The target is the PTS system galactitol transporter subunit IIA from Listeria grayi.

Target sequence: MAYQHMFRKDLIAFHWTAEDETQLFKQVAKELLAKGLVKDSYLAGLMDREAAFPTGLITKYLNIALPHCDTVHIETPFVYLVRLEESVTVKQMGDNQCMEARDFFFLGIKDPAEQVGLLQALMDLFMQEEFVAQYKQMDNAEQVYQLIMENLNN

Starting minibinder sequence: QLSDEQRERFREGWEEAEDELEDLVKKIRKKMAKLRARRAADDSDSSGSKSADEEAAREENKLVNLLFDLLFELLYRLYKRLMAQ

In silico complex, binder last:
């Protein structure tokens, strides 16, 4: 699949803590910049976009957020997955309702074709009760990476 | 609780909404093709082409970001429609 390379074991962070969404964004931007995946303008672009157009989504099985920014800030496509120890408050897309999110999927998108397929693939996973139940039981990046790779190849 | 039928309805809804946006997507792709053709012609006339290349790149980036915004709006609308059923 065209987007399997966007999911990497070193782009999964478990057991992180953040005081709020802003501190989480700062930590993620630092890691992505150090890996050469984003430009130094990425953090400001990420924060501005989320403030203007929140990306939280309350789903039946899992609350998520899909932070992203304008493609100009991205060097290499990626999905950076963060699970926090404690949820932080974010806003839901579409209605700006406050919600709690613990699981964050930061999207680095440069190609519209990958944007369409990636979003659809992610929603297919989040709508599977069994996948989400397994995902919630994972405790480390290796377990999550294997689970995602097994389910993305379907 | 979400069945295979519900997930298929989500996918069908995604396709239906994409059809409604198809005219916009076709217009964006046509403009991008014209910008690439202009850029190729400008490259053969090397010294005057940098400003045109920069403008074409900015136009392409604006179109790409517009598409991304529409995909997120589509995602929200399709998911909420599914959950209302």
């Amino acid at each position: 699949m065209a987007y399997q390379h966007m999911f990497r074991k070193d782009l999964i962070a478990f057991h992180w803590t953040a005081e709020d969404e802003t501190q989480l964004f700062k930590q993620v931007a630092k890691e992505l910049l150090a890996k050469g995946l984003v430009k130094d303008s990425y953090l400001a672009g990420l924060m501005d976009r989320e403030a203007a157009f929140p990306t939280g989504l309350i789903t039946k099985y899992l609350n998520i957020a899909l932070p992203h920014c304008d493609t100009v800030h991205i060097e290499t496509p990626f999905v950076y997955l963060v699970r926090l120890e404690e949820s932080v408050t974010v806003k839901q897309m579409g209605d700006n309702q406050c919600m709690e999110a613990r699981d964050f999927f930061f999207l680095g998108i440069k190609d519209p074709a990958e944007q369409v397929g990636l979003l659809q693939a992610l929603m297919d996973l989040f709508m599977q009760e069994e996948f989400v139940a397994q995902y919630k039981q994972m405790d480390n990046a290796e377990q999550v990476y294997q689970l995602i790779m097994e389910n993305l190849n379907n | 609780q979400l069945s295979d039928e519900q997930r298929e309805r989500f996918r069908e809804g995604w396709e239906e909404a994409e059809d409604e946006l198809e005219d916009l997507v076709k217009k964006i792709r046509k403009k991008m093709a014209k910008l690439r053709a202009r850029r190729a012609a400008d490259d053969s006339d090397s010294s005057g082409s940098k400003s045109a290349d920069e403008e074409a790149a900015r136009e392409e980036n604006k179109l790409v970001n517009l598409l991304f915004d529409l995909l997120f709006e589509l995602l929200y609308r399709l998911y909420k429609r599914l959950m209302a059923q």

Every structure and binding effect described here is a computational prediction, not a measurement.

## Variant 1: Asp4Glu

Would swapping the starting binder for its Asp4Glu variant improve predicted binding?

Result: No, it is a lateral change. Position 4, in the binder's first helix, makes no steady target contact with either acidic side chain. The starting design remains the current lead.

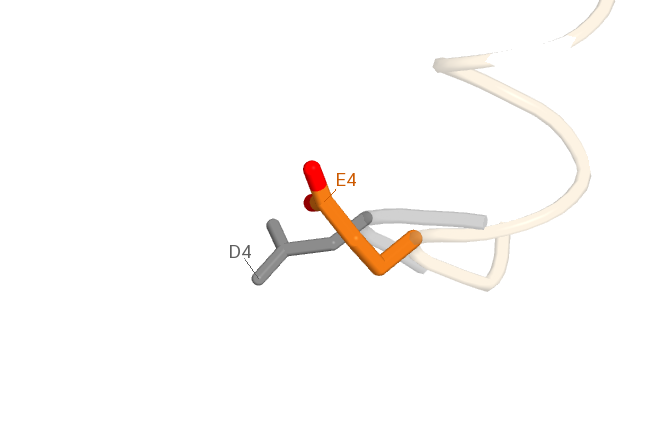
Asp4Glu, with the old side chain gray and the new one orange; target residues, blue in the close-ups, are too distant to appear here. These views use one predicted model apiece and draw its polar contacts as dashes; only those that persist from model to model count as bonds in the text.

## Variant 2: Phe10Leu and Phe72Tyr

Would ordering Phe10Leu with Phe72Tyr give a better binder than the current lead?

Result: No, a worse one is predicted. In the lead, the binder's Phe10 (first helix) rests on target Met123 and Met127, while its Phe72 (second helix) sits among target Leu66, His68, Met93 and Leu119. The variant cannot be placed reliably on the target, and either substitution could be responsible.

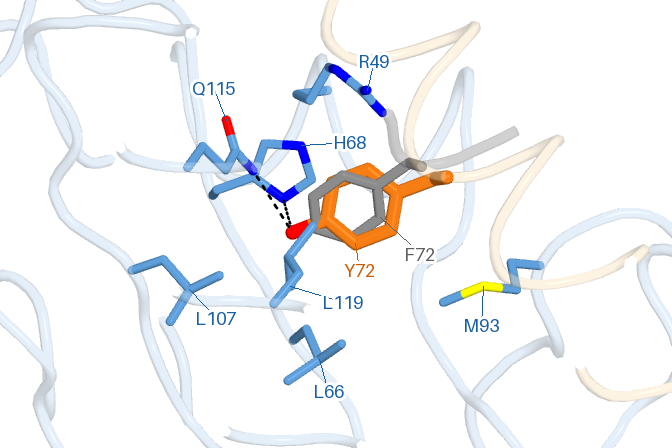
Phe72Tyr, with target residues including Leu66, His68, Met93 and Leu119.

## Variant 3: Phe72Tyr

After Phe72Tyr alone, how well does the binder bind?

Result: Less well than before, by prediction. Again no dependable binding position emerges, so this substitution is enough to do harm. Tyrosine adds a hydroxyl to the ring, and the largely nonpolar pocket may offer it neither room nor a hydrogen-bond partner.

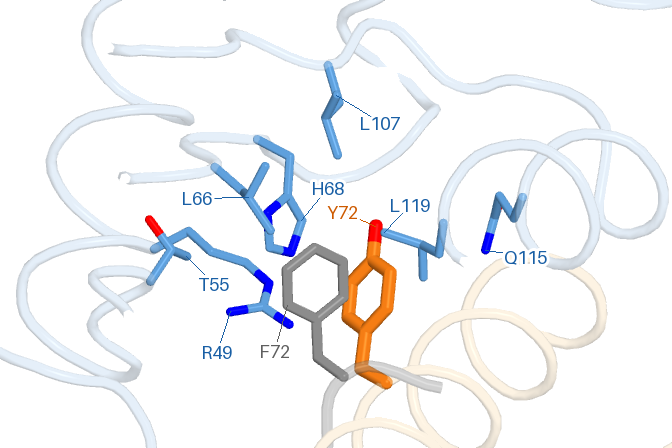
Phe72Tyr laid onto the earlier design's pose, with target Leu66, His68, Leu107 and Leu119.

## Variant 4: Leu75Met

If Leu75Met went into the binder, would the complex be more or less stable?

Result: More stable, as computed. Both side chains reach from the second helix to target Met93 and Met123. Methionine is longer and unbranched, so it may fit this greasy patch more closely. A hydrogen bond also appears between binder Asn61 and target Thr71. This variant becomes the current lead.

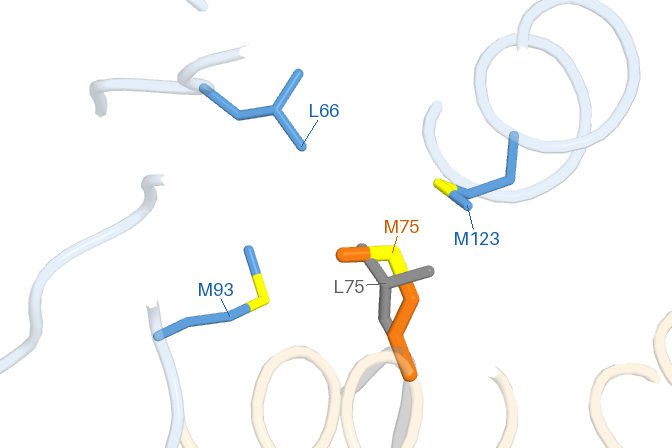
Leu75Met, with target Leu66, Met93 and Met123.

## Variant 5: Met75Glu

Might the Met75Glu variant be expected to bind more poorly?

Result: Yes, much poorer binding is expected. The packing against target Met93 and Met123 gives way to an uncertain complex. Glutamate resembles methionine in size, but burying its charge among nonpolar side chains is probably costly. Met75 stays.

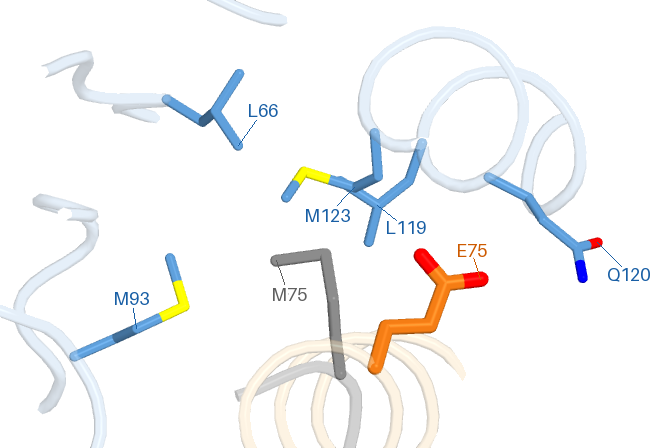
Met75Glu, with target Leu66, Met93, Leu119, Gln120 and Met123.

## Variant 6: Ser3Asp and Phe68Ile

With Ser3Asp and Phe68Ile, is binding tightened or loosened?

Result: Tightened, according to the prediction. The binder's Ser3 has no steady partner, whereas Asp3 hydrogen-bonds to target Tyr61 and the backbone of Glu129, despite that residue's like charge. Neighboring binder Leu2 loses its hold on target Tyr61 and Met127. In the second helix, Phe68 packs against target Pro112, and the more compact Ile68 reaches both Pro112 and Ile109. Either substitution may supply the gain, and both enter the current lead.

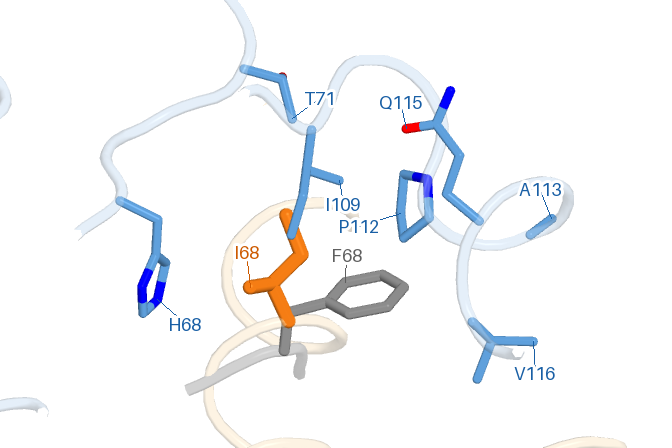
Phe68Ile, with target residues including His68, Ile109 and Pro112.

## Variant 7: Leu71Ile and Tyr76Arg

Would replacing the current lead with the Leu71Ile, Tyr76Arg variant improve predicted binding?

Result: No, it is a large setback. In the lead's second helix, Leu71 touches target Val116, and Tyr76 lies over target Leu57, Gln92, Met93 and Gly94. The variant has no trustworthy placement. Isoleucine branches nearer the backbone and arginine trades a ring for a charge; either could disturb the packing.

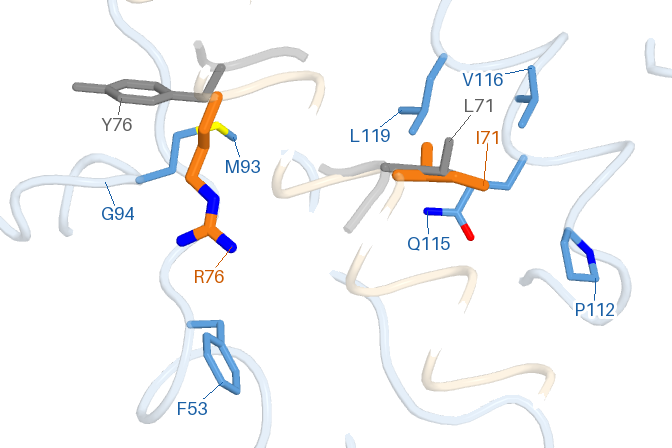
Tyr76Arg and Leu71Ile, with target residues including Met93, Gly94, Val116 and Leu119.

## Variant 8: Arg36Lys

Would ordering Arg36Lys deliver a better binder?

Result: No, an equivalent one is predicted. This first-helix position keeps its positive charge and has no lasting contact with the target either way. A salt bridge from binder Arg11 to target Asp124 appears elsewhere without evident benefit, and the lead is unchanged.

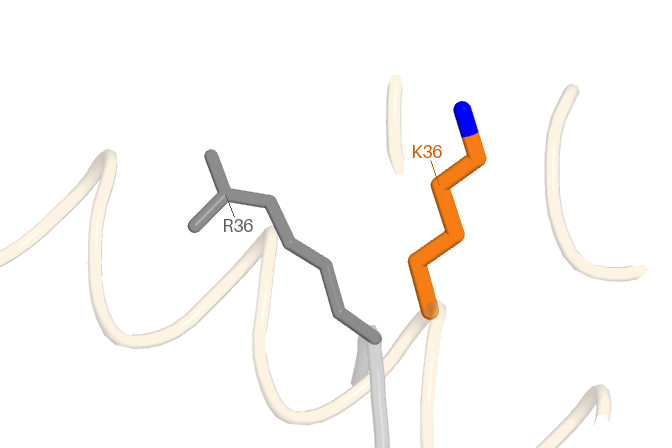
Arg36Lys, with no target residue close enough to draw.

## Variant 9: Arg7Thr and Tyr76Phe

How well does the binder bind after Arg7Thr and Tyr76Phe?

Result: Probably less well, the prediction says. The binder's Arg7 forms a salt bridge with target Asp124 and lies along Met127 and Gln128; short, neutral Thr7 only grazes Met127. Binder Asp3 also loses its hydrogen bond to target Tyr61. Phe76 keeps the tyrosine's partners and adds target Asp95. Losing the arginine therefore seems the likelier cause, though neither substitution is tested alone.

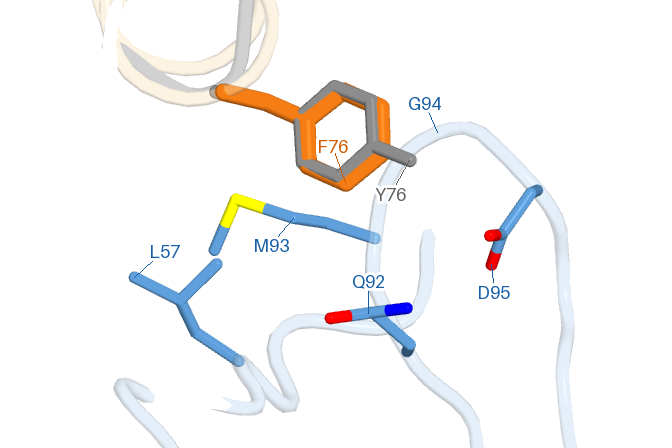
Tyr76Phe, with target Leu57, Gln92, Met93, Gly94 and Asp95.

## Variant 10: Ile68Val and Met83Ser

Would Ile68Val with Met83Ser make the complex more or less stable?

Result: Less stable, as modelled. The binder's Val68 still meets target Ile109 and Pro112, though with less bulk. Near the end of the second helix, Met83 brushes target Met127, while Ser83 has no steady partner. Binder Asp3 also loses its hydrogen bonds. Trimming nonpolar surface may explain the drop, but the blame cannot be divided.

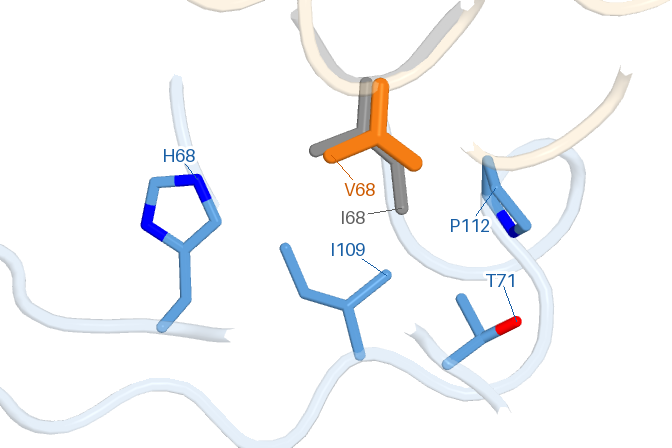
Ile68Val, with target His68, Thr71, Ile109 and Pro112.

## Variant 11: Phe72Met and Met75Tyr

Should the Phe72Met, Met75Tyr variant be expected to bind more poorly?

Result: Yes, far poorer binding is expected. The lead's Phe72 contacts target Leu66, His68, Leu107 and Leu119, and its Met75 contacts Leu66, Met93, Leu119 and Met123. With the ring moved a helical turn along, no convincing complex is found. The pair still offers an aromatic and a methionine, which suggests that shape at each position matters more than overall composition.

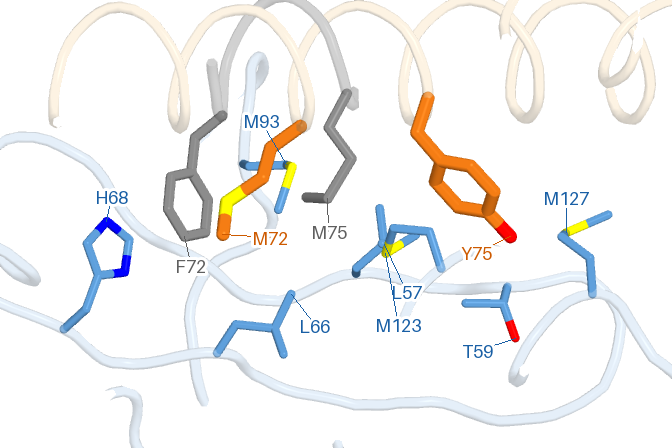
Phe72Met and Met75Tyr, with target residues including Leu66, His68, Met93 and Met123.

## Variant 12: Phe10Leu

Does Phe10Leu alone tighten or loosen binding?

Result: It loosens predicted binding greatly. The binder's Phe10 spans target Gln120, Met123 and Met127, whereas Leu10 reaches only Met127. Binder Asp3 loses its hydrogen bonds too. The broad ring may brace the start of the first helix against the target in a way leucine cannot.

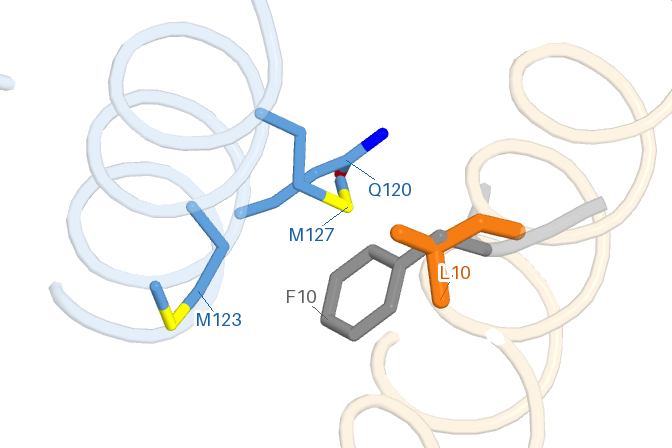
Phe10Leu, with target Gln120, Met123 and Met127.

## Variant 13: Asp3Glu

Would swapping the current lead for the Asp3Glu variant improve predicted binding?

Result: No, it is a sideways move. The binder's Glu3 keeps the hydrogen bond to the backbone of target Glu129, and the nearby like charge, but trades the bond to Tyr61 for packing against Gln128. The Tyr61 bond thus seems replaceable. Asp3 stays.

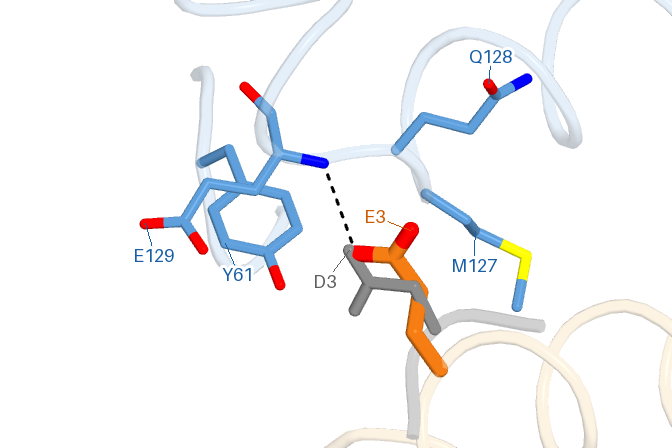
Asp3Glu, with target Tyr61, Met127, Gln128 and Glu129.

## Variant 14: Val64Lys

Would an order for Val64Lys bring a better binder?

Result: Yes, a better one is predicted. Val64, in the second helix, touches target Pro112. Lys64 keeps that contact, extends along Thr71 and forms a salt bridge with Asp111. Lysine plausibly suits this site because its hydrocarbon stem packs while its tip reaches an acid. Binder Leu67 also settles against target Pro112 and Ala113, although binder Tyr76 and Lys80 lose their contacts with target Gln92 and Ile58, respectively. This variant becomes the current lead.

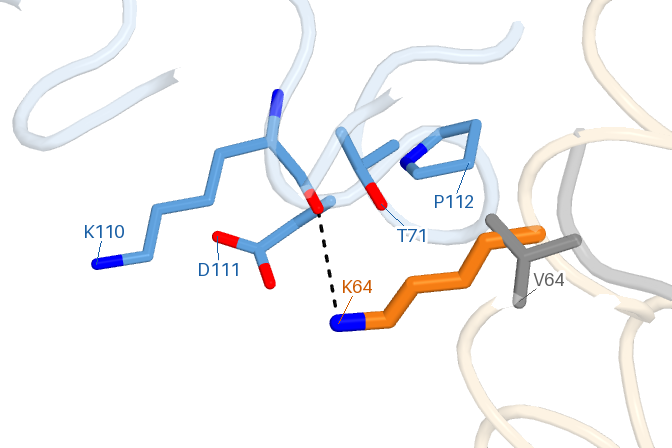
Val64Lys, with target Thr71, Lys110, Asp111 and Pro112.

## Variant 15: Phe10Tyr and Met83Ser

After Phe10Tyr and Met83Ser, how well does the binder bind?

Result: Far less well, by prediction. The binder's Tyr10 keeps target Met123 and Met127 but loses Gln120, and Ser83 gives up a glancing contact with Met127. Binder Asp3 comes away from target Tyr61 and Glu129. The added hydroxyl may unseat the ring, but Met83Ser, present in an earlier setback too, could contribute.

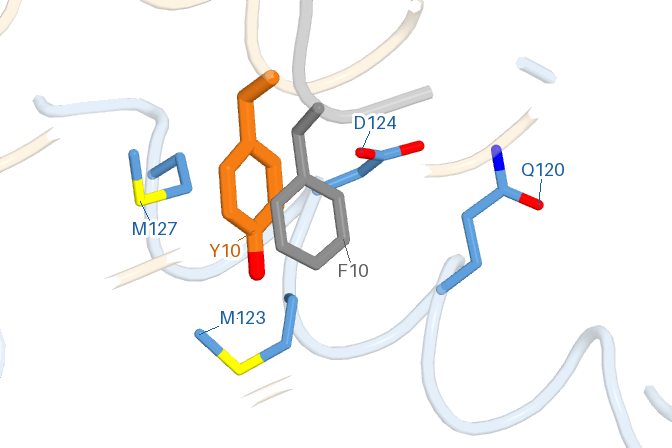
Phe10Tyr, with target Gln120, Met123, Asp124 and Met127.

## Variant 16: Asn61His

If Asn61His went into the binder, would the complex be more or less stable?

Result: About equally stable, as computed. Asn61, in the second helix, skims target Thr71 and Val72. His61 packs against both and hydrogen-bonds to Thr71. The fuller contact brings no clear gain, perhaps because it merely replaces interactions with water. Asn61 stays.

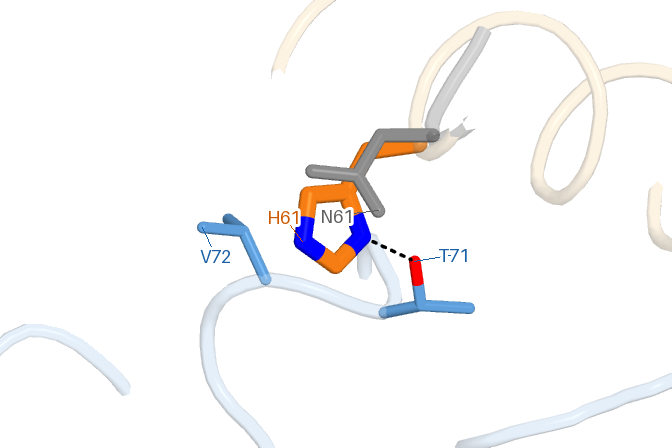
Asn61His, with target Thr71 and Val72.

## Variant 17: Phe10Leu with Lys64 in place

Might Phe10Leu be expected to weaken binding now that the lead carries Lys64?

Result: Yes, much weaker binding is expected. The binder's Leu10 loses the ring's packing on target Gln120, Met123 and Met127 and only grazes Asp124. Binder Asp3 again detaches. Binder Leu2 and Leu82 pick up target Met127, but apparently cannot make up for the phenylalanine.

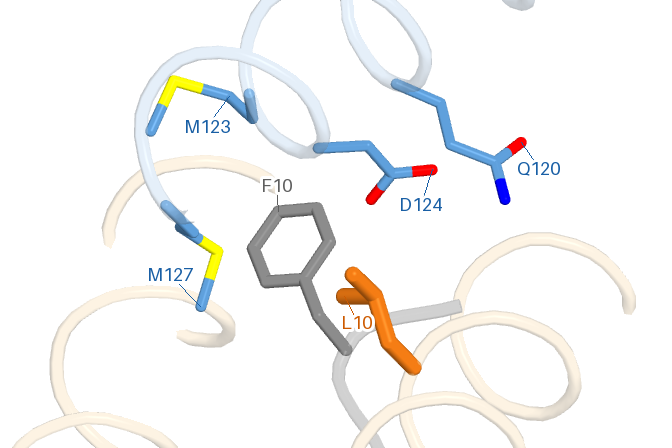
Phe10Leu, with target Gln120, Met123, Asp124 and Met127.

## Variant 18: Asp69Asn

With Asp69Asn, is binding tightened or loosened?

Result: Seemingly neither, in the prediction. The second helix's Asp69 forms a salt bridge with target Arg49, and Asn69 hydrogen-bonds to the same residue. A neutral polar partner appears to serve as well as a charged one. Asp69 stays.

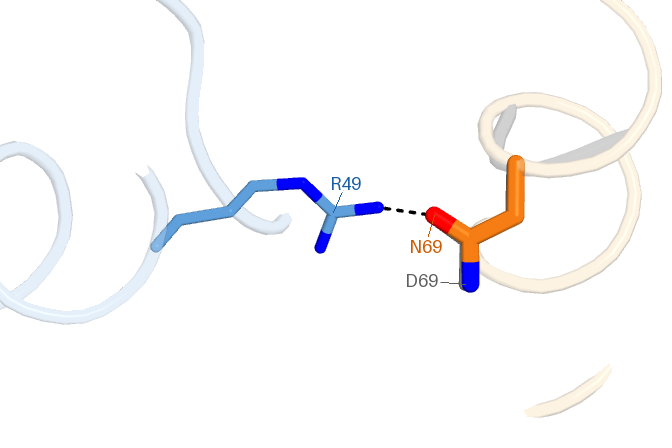
Asp69Asn, with target Arg49.

## Variant 19: Glu60Ile

Would exchanging the current lead for the Glu60Ile variant improve predicted binding?

Result: Yes, it is an improvement. Neither side chain at this second-helix position touches the target steadily, so the contacts do not explain the gain. An indirect effect on the binder's shape or charge is possible. This variant becomes the current lead.

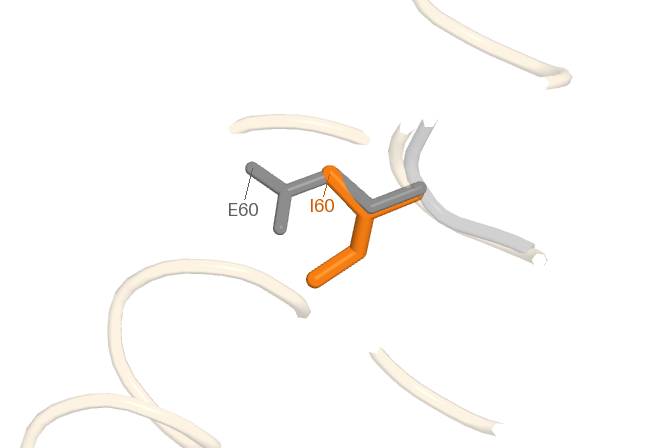
Glu60Ile, with no target residue close enough to draw.

## What the target wants

The best design carries Ser3Asp, Glu60Ile, Val64Lys, Phe68Ile and Leu75Met. It is predicted to bind far better than the starting binder, with a confidently modelled interface.

Final sequence: QLDDEQRERFREGWEEAEDELEDLVKKIRKKMAKLRARRAADDSDSSGSKSADEEAAREINKLKNLLIDLLFELMYRLYKRLMAQ

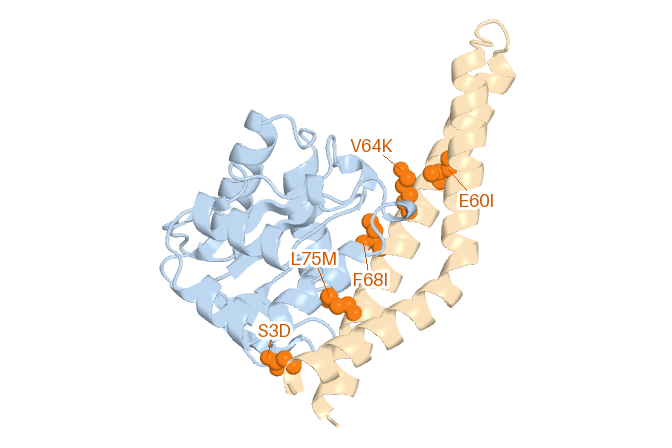
The whole final complex, with the target pale blue, the binder pale orange and the side chains that differ from the start as orange spheres.

The predictions favor a closely fitted nonpolar core. The binder needs phenylalanine at position 10, over target Gln120, Met123 and Met127, and at 72, among target Leu66, His68, Met93, Leu107 and Leu119. Flexible methionine is favored at 75, against target Met93 and Met123. Binder Ile68 on target Ile109 and Pro112, Leu71 on Val116, and Tyr76 on Met93 and Gly94 extend this surface, though these positions are varied only in pairs. Binder Trp14 and Tyr79 also pack against the target but are untested.

Around that core, the predictions favor polar side chains that reach a partner: binder Lys64 for target Asp111, and probably Arg7 for target Asp124. Binder position 3 accepts aspartate or glutamate, and 69 accepts aspartate or asparagine. Isoleucine is preferred to glutamate at 60, for reasons that remain unclear.

The binder substitutions to avoid, on these predictions, are leucine at 10, tyrosine at 72 and glutamate at 75. Tyrosine at 10 is suspect, as are exchanging the side-chain types at 72 and 75 and combining isoleucine at 71 with arginine at 76.